The target is a YlbF family regulator from a Syntrophomonadaceae bacterium.

Target sequence: MPLHEKYSSQMEAADQSIRDAIRAAQKAYVALEKAKASQIAYEIQHAEMEYQKAMKQLQAAQQHLPYVSAVQQMHFTQAQQMLQENAPQLQ

Starting antibody Fv, numbered sequentially along each chain: VH: QVQLQQSAAELARPGASVKMSCKASGYTFTDYNIHWVKQRPGQGLEWIGYIYPDDGDAEYNQNFKDKTTLTADKSSSTAYMQLNSLTSEDSAVYYCARFPSGYSSDYWGQGTLVTVSA VL: DIVLTQSPASLAVSLGQRATISCRASESNKFLSDIEINWFQQTPGQPPKLLIYGNSELASGVPARFSGSGSGTDFSLNIHPMEEDDTAMYFCQQDMLLRNTFGGGTKLEIK

Backbone model:
Amino acid sequence: MPLHEKYSSQMEAADQSIRDAIRAAQKAYVALEKAKASQIAYEIQHAEMEYQKAMKQLQAAQQHLPYVSAVQQMHFTQAQQMLQENAPQLQ
Amino acid sequence: QVQLQQSAAELARPGASVKMSCKASGYTFTDYNIHWVKQRPGQGLEWIGYIYPDDGDAEYNQNFKDKTTLTADKSSSTAYMQLNSLTSEDSAVYYCARFPSGYSSDYWGQGTLVTVSA
Amino acid sequence: DIVLTQSPASLAVSLGQRATISCRASESNKFLSDIEINWFQQTPGQPPKLLIYGNSELASGVPARFSGSGSGTDFSLNIHPMEEDDTAMYFCQQDMLLRNTFGGGTKLEIK
């Protein structure tokens, strides 16, 4: 009956890792939007740092996708796609 | 079992600061965000922010960004919230919480009452 | 920012009847297209308690007379049949976005 008591602690950790990666991606997206609007050098630099942190977390979390809900899988994919589409111009 | 135990009620004067604690047990403290929520008497729930204890990363509701500081001590499994420049609008119950995920329940502290009076 | 608007603010329902509480999310966030809503119950002097997570999933120990539905930006909590113990405040919540938000709350009581 209680759905989340059916899952192992591994599935809880996987879900948390996916949620954390999505939040990191959202932080990066907001920083990128702010930097694009302001064009201030240190805001651009901050946004690039957040982007790299988010990409690393997304990559590390990807192995957990089979163990999380379909909604979480969709949110993760949307977060990856949105961040890639808004990647900072590097070199 | 997962528990969030909050510090005792605070009575403070306007302009002062208070710092309250939220001690976690029954789970790996560094694996989950700790959220903070304000509720004035007879009012709704207001999200203040969260802290991720593993690296101390914090995010704040913009309305609380200049009012609050969130910290965590990994060695004691304790999260802290400091409220500054208190006014009567800060009189409320403050909760710490782990919010639900797809596979885990919510867990709430019992609340810390802050009363600000002249 | 995502704003959650609950309606009604107050609701009185006869014992045994259906209570329906609505939560509408704004469409201002461009990062995620699908919003996940949790529902909480709060009785006076207590912290909130989870009822529904992931829009429609029943939390552990919650009676089946509670149900959640909705997608996109329109969500609802249903209580059927209404019982005396259901007199409480009800809040919707989303926490998938940087600005975590709660709805304004709905006071539910027996008519």
């Amino acid at each position: 009956m209680p759905l989340h008591e059916k899952y192992s602690s591994q599935m809880e950790a996987a879900d948390q890792s996916i949620r954390d990666a999505i939040r990191a991606a959202q932080k990066a997206y907001v920083a990128l939007e702010k930097a694009k609007a302001s064009q201030i050098a240190y805001e651009i630099q901050h946004a690039e740092m957040e982007y790299q942190k988010a990409m690393k977390q997304l990559q590390a979390a990807q192995q957990h996708l089979p163990y999380v809900s379909a909604v979480q899988q969709m949110h993760f994919t949307q977060a990856q796609q949105m961040l890639q589409e808004n990647a900072p111009q590097l070199q | 079992q997962v528990q969030l135990q909050q510090s005792a009620a605070e009575l403070a004067r306007p302009g002062a600061s208070v710092k309250m604690s939220c001690k976690a047990s029954g789970y790996t403290f560094t694996d989950y965000n700790i959220h903070w929520v304000k509720q004035r008497p007879g009012q709704g729930l207001e999200w203040i922010g969260y802290i991720y204890p593993d690296d101390g990363d914090a995010e704040y509701n913009q309305n609380f960004k200049d009012k609050t500081t969130l910290t965590a001590d990994k060695s004691s499994s304790t999260a802290y919230m400091q409220l500054n420049s208190l006014t009567s609008e800060d009189s409320a119950v403050y909760y710490c919480a782990r919010f639900p995920s797809g596979y885990s329940s919510d867990y709430w502290g019992q609340g810390t009452l802050v009363t600000v009076s002249a | 920012d995502i704003v959650l608007t609950q309606s009604p603010a107050s609701l009185a329902v006869s014992l045994g009847q259906r209570a329906t509480i609505s939560c509408r999310a704004s469409e201002s966030n461009k990062f995620l297209s699908d919003i996940e809503i949790n529902w909480f119950q709060q009785t006076p002097g207590q912290p909130p308690k989870l009822l529904i997570y992931g829009n429609s999933e029943l939390a552990s120990g919650v009676p089946a007379r509670f149900s959640g539905s909705g997608s996109g930006t329109d969500f609802s909590l249903n209580i059927h049949p209404m019982e005396e113990d259901d007199t409480a405040m009800y809040f919707c919540q989303q926490d998938m976005l940087l600005r975590n938000t709660f709805g304004g709350g709905t006071k539910l009581e027996i008519k």

All structures and outcomes here are computed, with each effect coming from a comparison of predicted interfaces and none from measurement.

## Step 1: VH 32

What does p.Tyr32Trp do in VH CDR-H1?

Result: The modelled interaction gets weaker than in the starting design, our first reference. Tyrosine rests against Gln16 on a target helix, whereas the tryptophan variant cannot be placed reliably. The larger ring may be too bulky here.

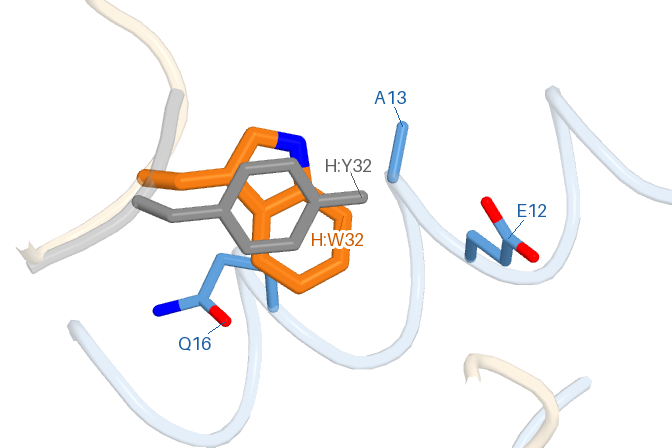
VH p.Tyr32Trp near target Glu12, Ala13 and Gln16, with the old side chain gray, the new one orange and target residues blue. In every panel, a dashed line is a polar contact in that particular model; the text follows the consensus of the predictions, so the two can differ.

## Step 2: VL 60

How does p.Ser60Arg fare in VL CDR-L2?

Result: It is predicted to be neutral. Serine has no consistent partner, and arginine only grazes target His4, so this position seems peripheral. A backbone hydrogen bond appears between VL Ser33 and target Gln78, but the reference stays.

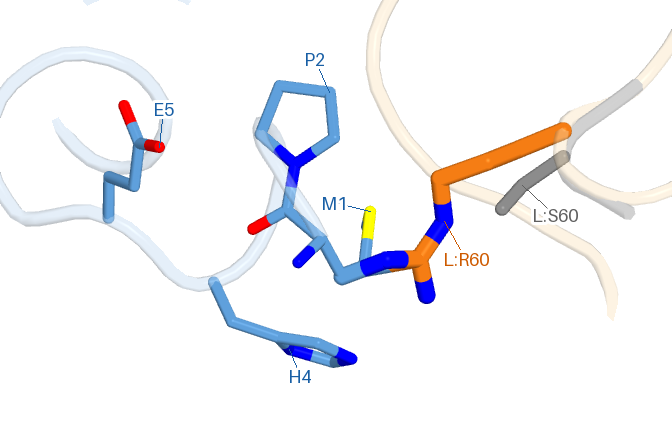
VL p.Ser60Arg near target Met1, Pro2, His4 and Glu5.

## Step 3: VL 98

What follows from p.Leu98Ser in VL CDR-L3?

Result: The mutation is predicted to weaken binding. Leucine lies against target Gln26 and Lys27, and its backbone hydrogen-bonds to Gln26. With serine, the arrangement is uncertain. A small polar group probably cannot cover the carbon-rich stems of these long side chains.

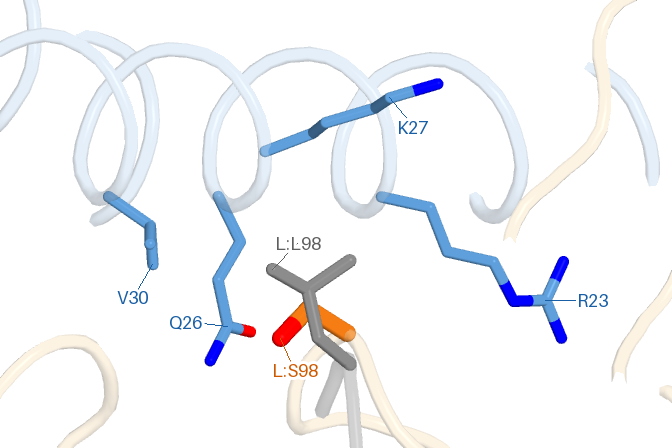
VL p.Leu98Ser near target Arg23, Gln26, Lys27 and Val30.

## Step 4: VL 33

How does VL CDR-L1 respond to p.Ser33Tyr?

Result: The change is predicted to be harmful. Serine hydrogen-bonds to target Gln78, while tyrosine yields no dependable model of the complex. Both carry a hydroxyl, but tyrosine holds it much farther out, on a ring that may not fit.

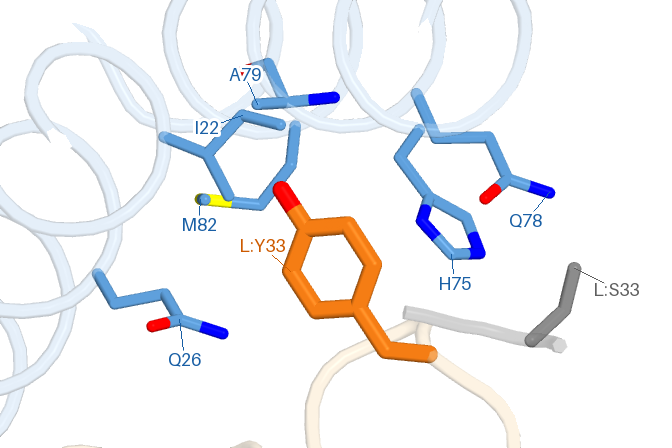
VL p.Ser33Tyr near target Gln26, His75, Gln78 and Met82.

## Step 5: VH 103

What is the effect of p.Tyr103Ser in VH CDR-H3?

Result: Predicted binding weakens. Tyrosine spreads across target Tyr7, Met11, Glu12 and Asp15, and the serine variant has no well-defined placement. Since serine also offers a hydroxyl, the ring's reach and broad surface are probably what matter.

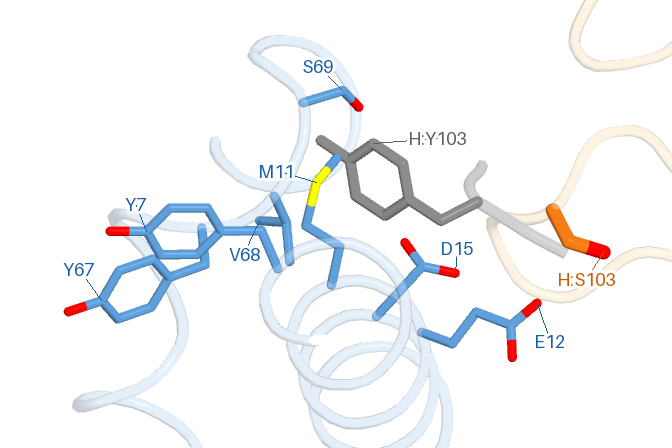
VH p.Tyr103Ser near target Tyr7, Met11, Glu12 and Asp15.

## Step 6: VL 97

What happens with p.Leu97Phe in VL CDR-L3?

Result: The modelled interaction is essentially unchanged, and the reference stays. Both side chains lean on target Gln26, so extra nonpolar bulk seems to add little. Elsewhere, VH Tyr50 meets target Arg23 while VL Glu36 leaves target Val71.

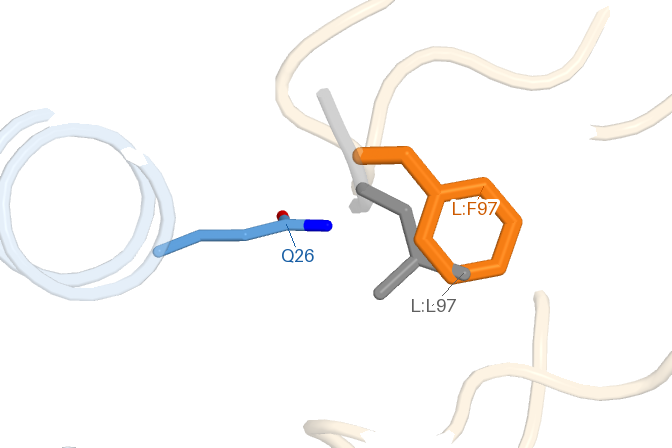
VL p.Leu97Phe beside target Gln26.

## Step 7: VL 31

What does p.Phe31Asn do in VL CDR-L1?

Result: It is predicted to be deleterious. Phenylalanine nestles among target Ala25, Gln26, Tyr29, Ala79 and Met82, a largely nonpolar helical patch. Asparagine leaves the binding geometry unresolved, plausibly because a short amide covers such a surface poorly.

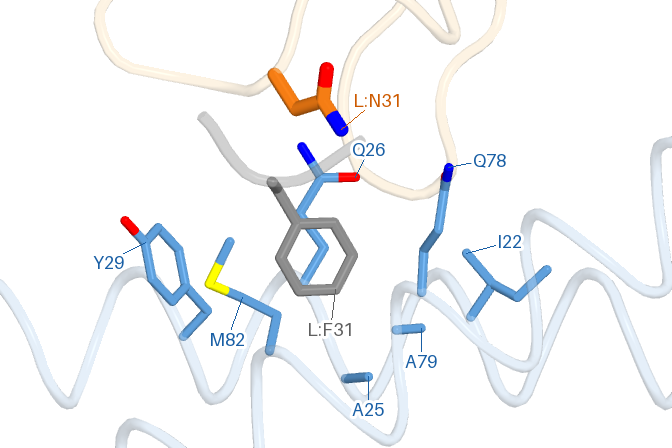
VL p.Phe31Asn, laid onto the earlier pose, near target Ala25, Tyr29, Ala79 and Met82.

## Step 8: VH 32

How does p.Tyr32Phe fare in VH CDR-H1?

Result: The modelled interaction gets stronger, and this variant becomes the reference. The ring keeps its contact with target Gln16 and adds Glu12, perhaps settling more easily without the hydroxyl. Elsewhere, VH Tyr50 meets target Arg23, VL Leu32 meets target Ile22, and the VL Ser33 backbone hydrogen-bonds to target Gln78.

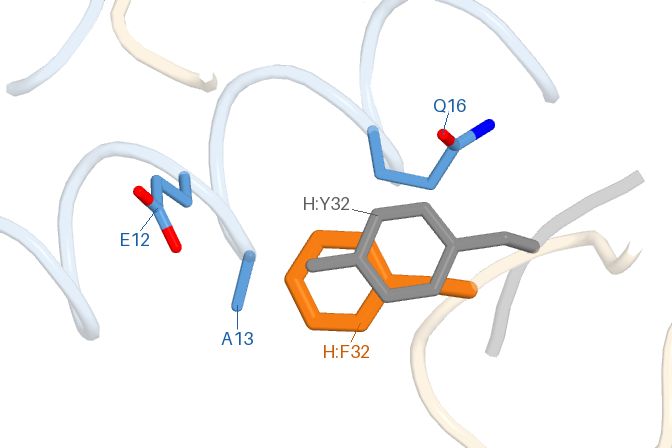
VH p.Tyr32Phe near target Glu12, Ala13 and Gln16.

## Step 9: VL 29

What follows from p.Asn29Lys in VL CDR-L1?

Result: This is predicted to weaken binding greatly. Asparagine only brushes target Gln26, yet with lysine no reliable placement emerges. So slight a contact does not explain the loss, though the loop's shape may depend on this residue.

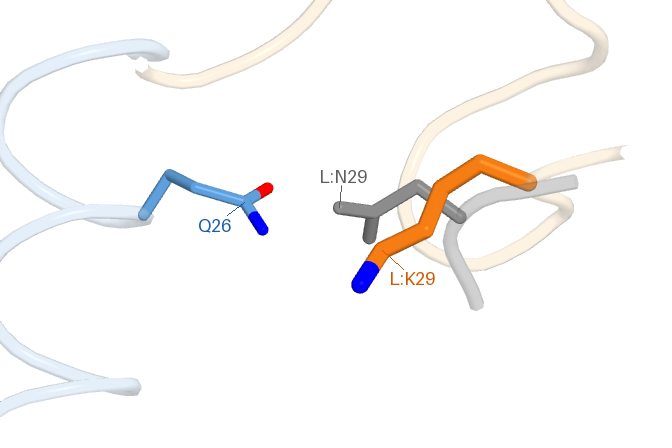
VL p.Asn29Lys beside target Gln26.

## Step 10: VH 100

How does VH CDR-H3 respond to p.Pro100Ala?

Result: The modelled interaction gets weaker. Proline makes no lasting target contact and alanine just skims target Arg19, so contacts give no clear reason. Proline restricts the backbone and may hold the loop in a useful shape.

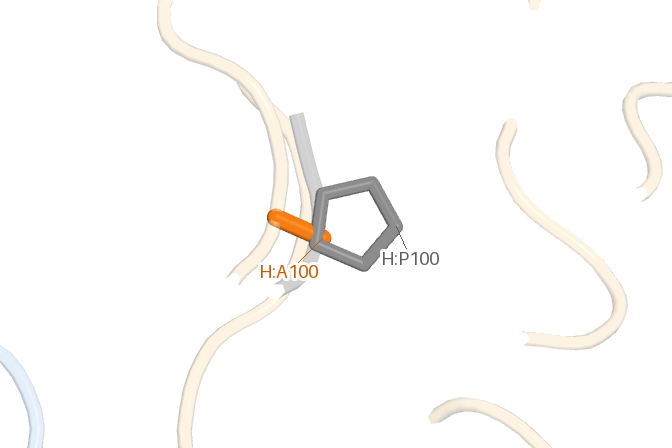
VH p.Pro100Ala, with no target residue close enough to draw.

## Step 11: VH 32

What is the effect of p.Phe32Leu in VH CDR-H1?

Result: It is predicted to be beneficial and is carried forward in the new reference. Phenylalanine touches target Glu12 and Gln16, whereas leucine sits against Ala13, Gln16 and Ser17. Neighboring VH Asn33 gains packing and a backbone hydrogen bond with target Asp20, and VH Tyr52 reaches target Gln57. A smaller, branched side chain may let the loop lie closer to the helix. This apparently outweighs lost contacts, including those of VH Tyr103 with target Val68 and Ser69.

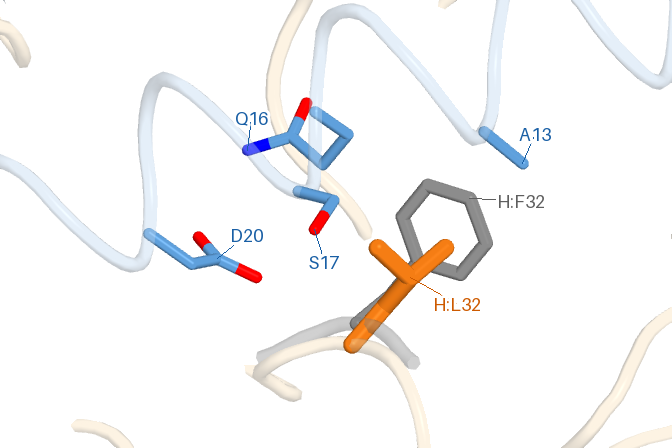
VH p.Phe32Leu, with the old binder laid onto the new pose, near target Ala13, Gln16, Ser17 and Asp20.

## Step 12: VH 102

What happens with p.Gly102Ser in VH CDR-H3?

Result: The prediction is that it is harmful. Glycine hydrogen-bonds to target Asp15 through its backbone, and serine also bonds to Asp15, so the partner is retained. The loop may need glycine's flexibility or the room it leaves.

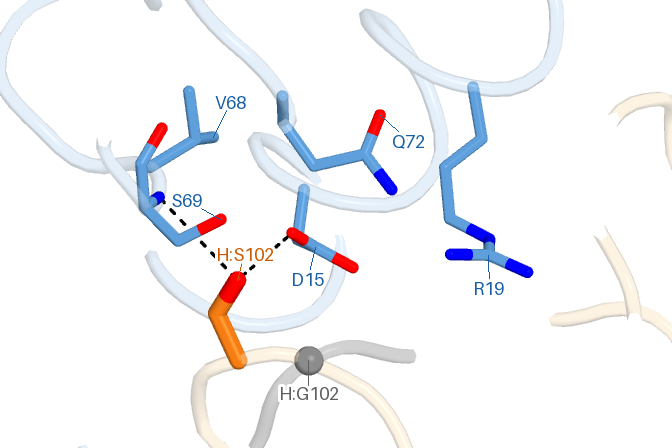
VH p.Gly102Ser near target Asp15, Arg19, Val68 and Ser69.

## Step 13: VL 34

What does p.Asp34Leu do in VL CDR-L1?

Result: The modelled interaction gets much weaker. Aspartate hydrogen-bonds to target His75, while leucine finds no regular partner and the antibody shifts. VH Asp55 gains a salt bridge to target Lys56, but VH Asp57 and Ala58 lose their bonds to target Lys27. The polar contact may help position the whole Fv.

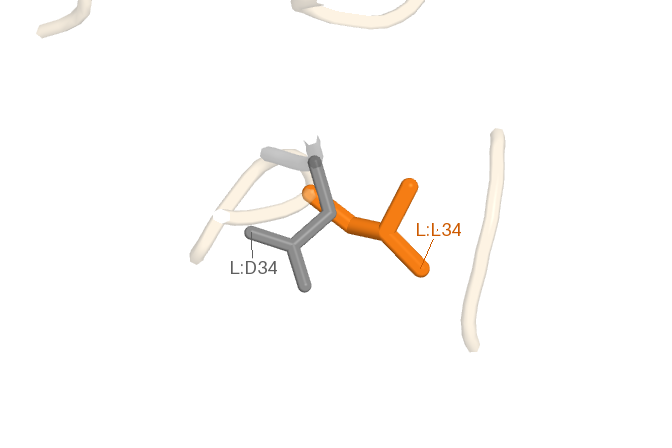
VL p.Asp34Leu, with the old binder laid onto the new pose and no target residue close enough to draw.

## Step 14: VH 33

How does p.Asn33Asp fare in VH CDR-H1?

Result: It is predicted to be strongly deleterious. Asparagine packs against target Asp20 and hydrogen-bonds to it through both backbone and side chain. Aspartate instead bonds to target Gln16 and forms a salt bridge with target Arg23, while VH Leu32 loses target Ser17. Replacing a hydrogen-bond donor with a negative charge probably repels Asp20, at a cost the new bridge does not repay.

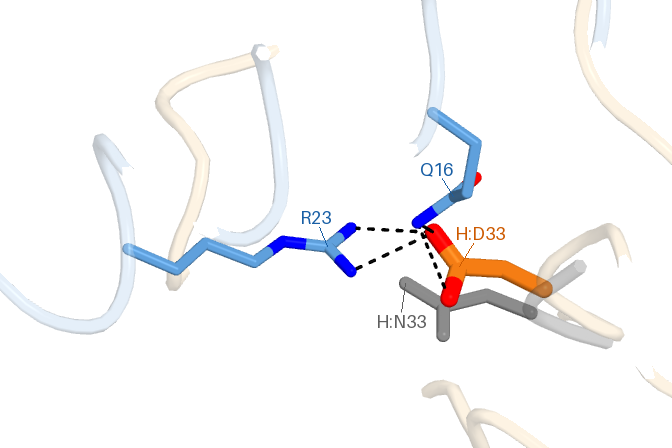
VH p.Asn33Asp, with the old binder laid onto the new pose, near target Gln16 and Arg23.

## Step 15: VL 97

What follows from p.Leu97Glu in VL CDR-L3?

Result: The mutation is predicted to strengthen binding and joins the reference. Leucine merely rests on target Gln26, whereas glutamate hydrogen-bonds to it and, through the backbone, to target Arg23. VL Leu32 loses target Ile22. Given that phenylalanine changed little, this polar, positively charged stretch of helix seems to favor a polar partner over added bulk.

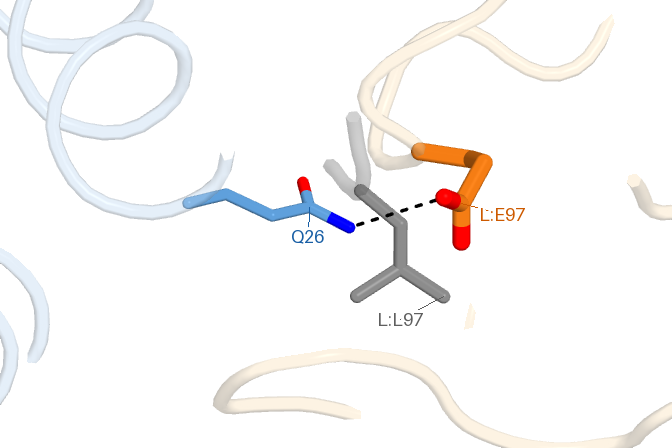
VL p.Leu97Glu beside target Gln26.

## Step 16: VH 32

What is the effect of p.Leu32Phe in VH CDR-H1?

Result: Predicted binding weakens sharply. Leucine fits against target Ala13, Gln16 and Ser17, but restoring phenylalanine leaves the complex poorly defined. Phenylalanine did improve on tyrosine in step 8, so the series suggests a site that prefers compact nonpolar side chains.

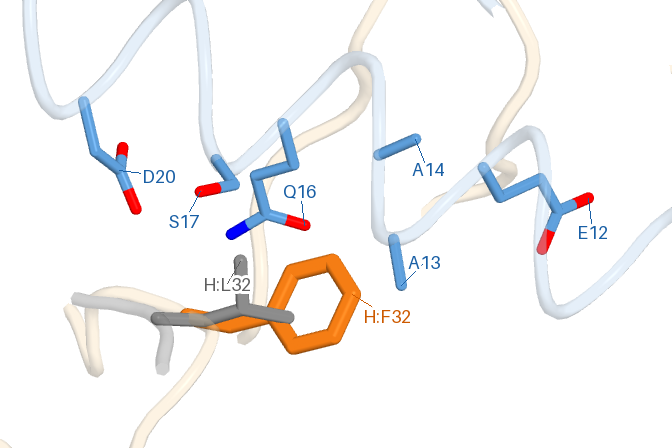
VH p.Leu32Phe, laid onto the earlier pose, near target Ala13, Gln16, Ser17 and Asp20.

## Step 17: VL 98

What happens with p.Leu98Ile in VL CDR-L3?

Result: It is predicted to be harmless, with no clear gain, so leucine stays. Isoleucine still covers target Gln26 and Lys27 and adds Val30, but the hydrogen bonds to Gln26 from this backbone and from VL Glu97 disappear. Unlike serine, it probably preserves enough nonpolar surface.

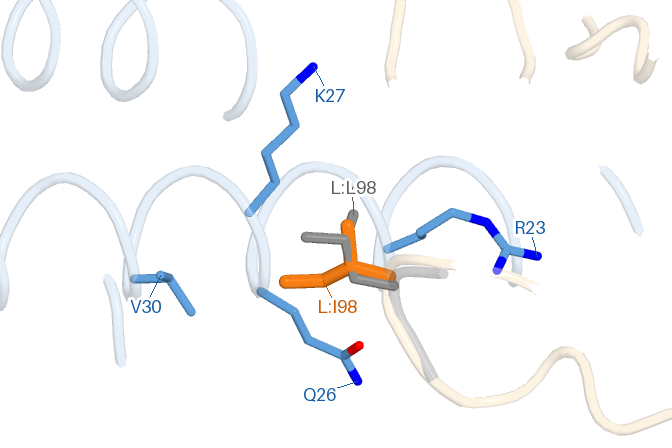
VL p.Leu98Ile near target Arg23, Gln26, Lys27 and Val30.

## What the target wants

The best design is the step 15 reference, carrying VH p.Tyr32Leu and VL p.Leu97Glu. Its predicted interaction is much stronger than the starting one, with moderate confidence in the modelled interface.

Final sequence: VH: QVQLQQSAAELARPGASVKMSCKASGYTFTDLNIHWVKQRPGQGLEWIGYIYPDDGDAEYNQNFKDKTTLTADKSSSTAYMQLNSLTSEDSAVYYCARFPSGYSSDYWGQGTLVTVSA VL: DIVLTQSPASLAVSLGQRATISCRASESNKFLSDIEINWFQQTPGQPPKLLIYGNSELASGVPARFSGSGSGTDFSLNIHPMEEDDTAMYFCQQDMELRNTFGGGTKLEIK

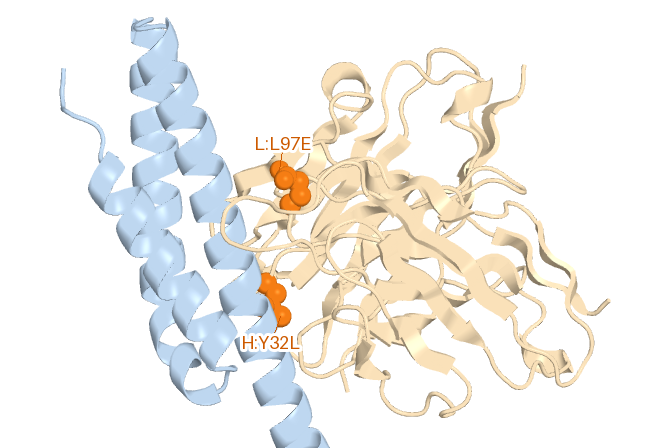
The final complex, with the target pale blue, the binder pale orange and side chains that differ from the start as orange spheres.

The predictions favor a compact leucine at VH 32 against target Ala13, Gln16 and Ser17, and leucine or isoleucine at VL 98 over target Gln26 and Lys27. Aromatic rings are favored at VH 103, by target Met11, Glu12 and Asp15, and at VL 31, by target Tyr29 and Met82.

For polar contacts, they favor neutral asparagine at VH 33 facing target Asp20, and glutamate at VL 97 by target Arg23 and Gln26. The final model also has salt bridges from VH Asp57 and Glu59 to target Lys27, VL Glu36 to target Arg19, and VL Asp95 to target Arg23, although none of these binder residues is mutated here.

The predictions argue against rings at VH 32 or VL 33, a negative charge facing target Asp20, and small polar replacements at the main packing positions. They also favor keeping VH Pro100 and Gly102 and VL Asn29 and Asp34, which may matter through loop shape or orientation.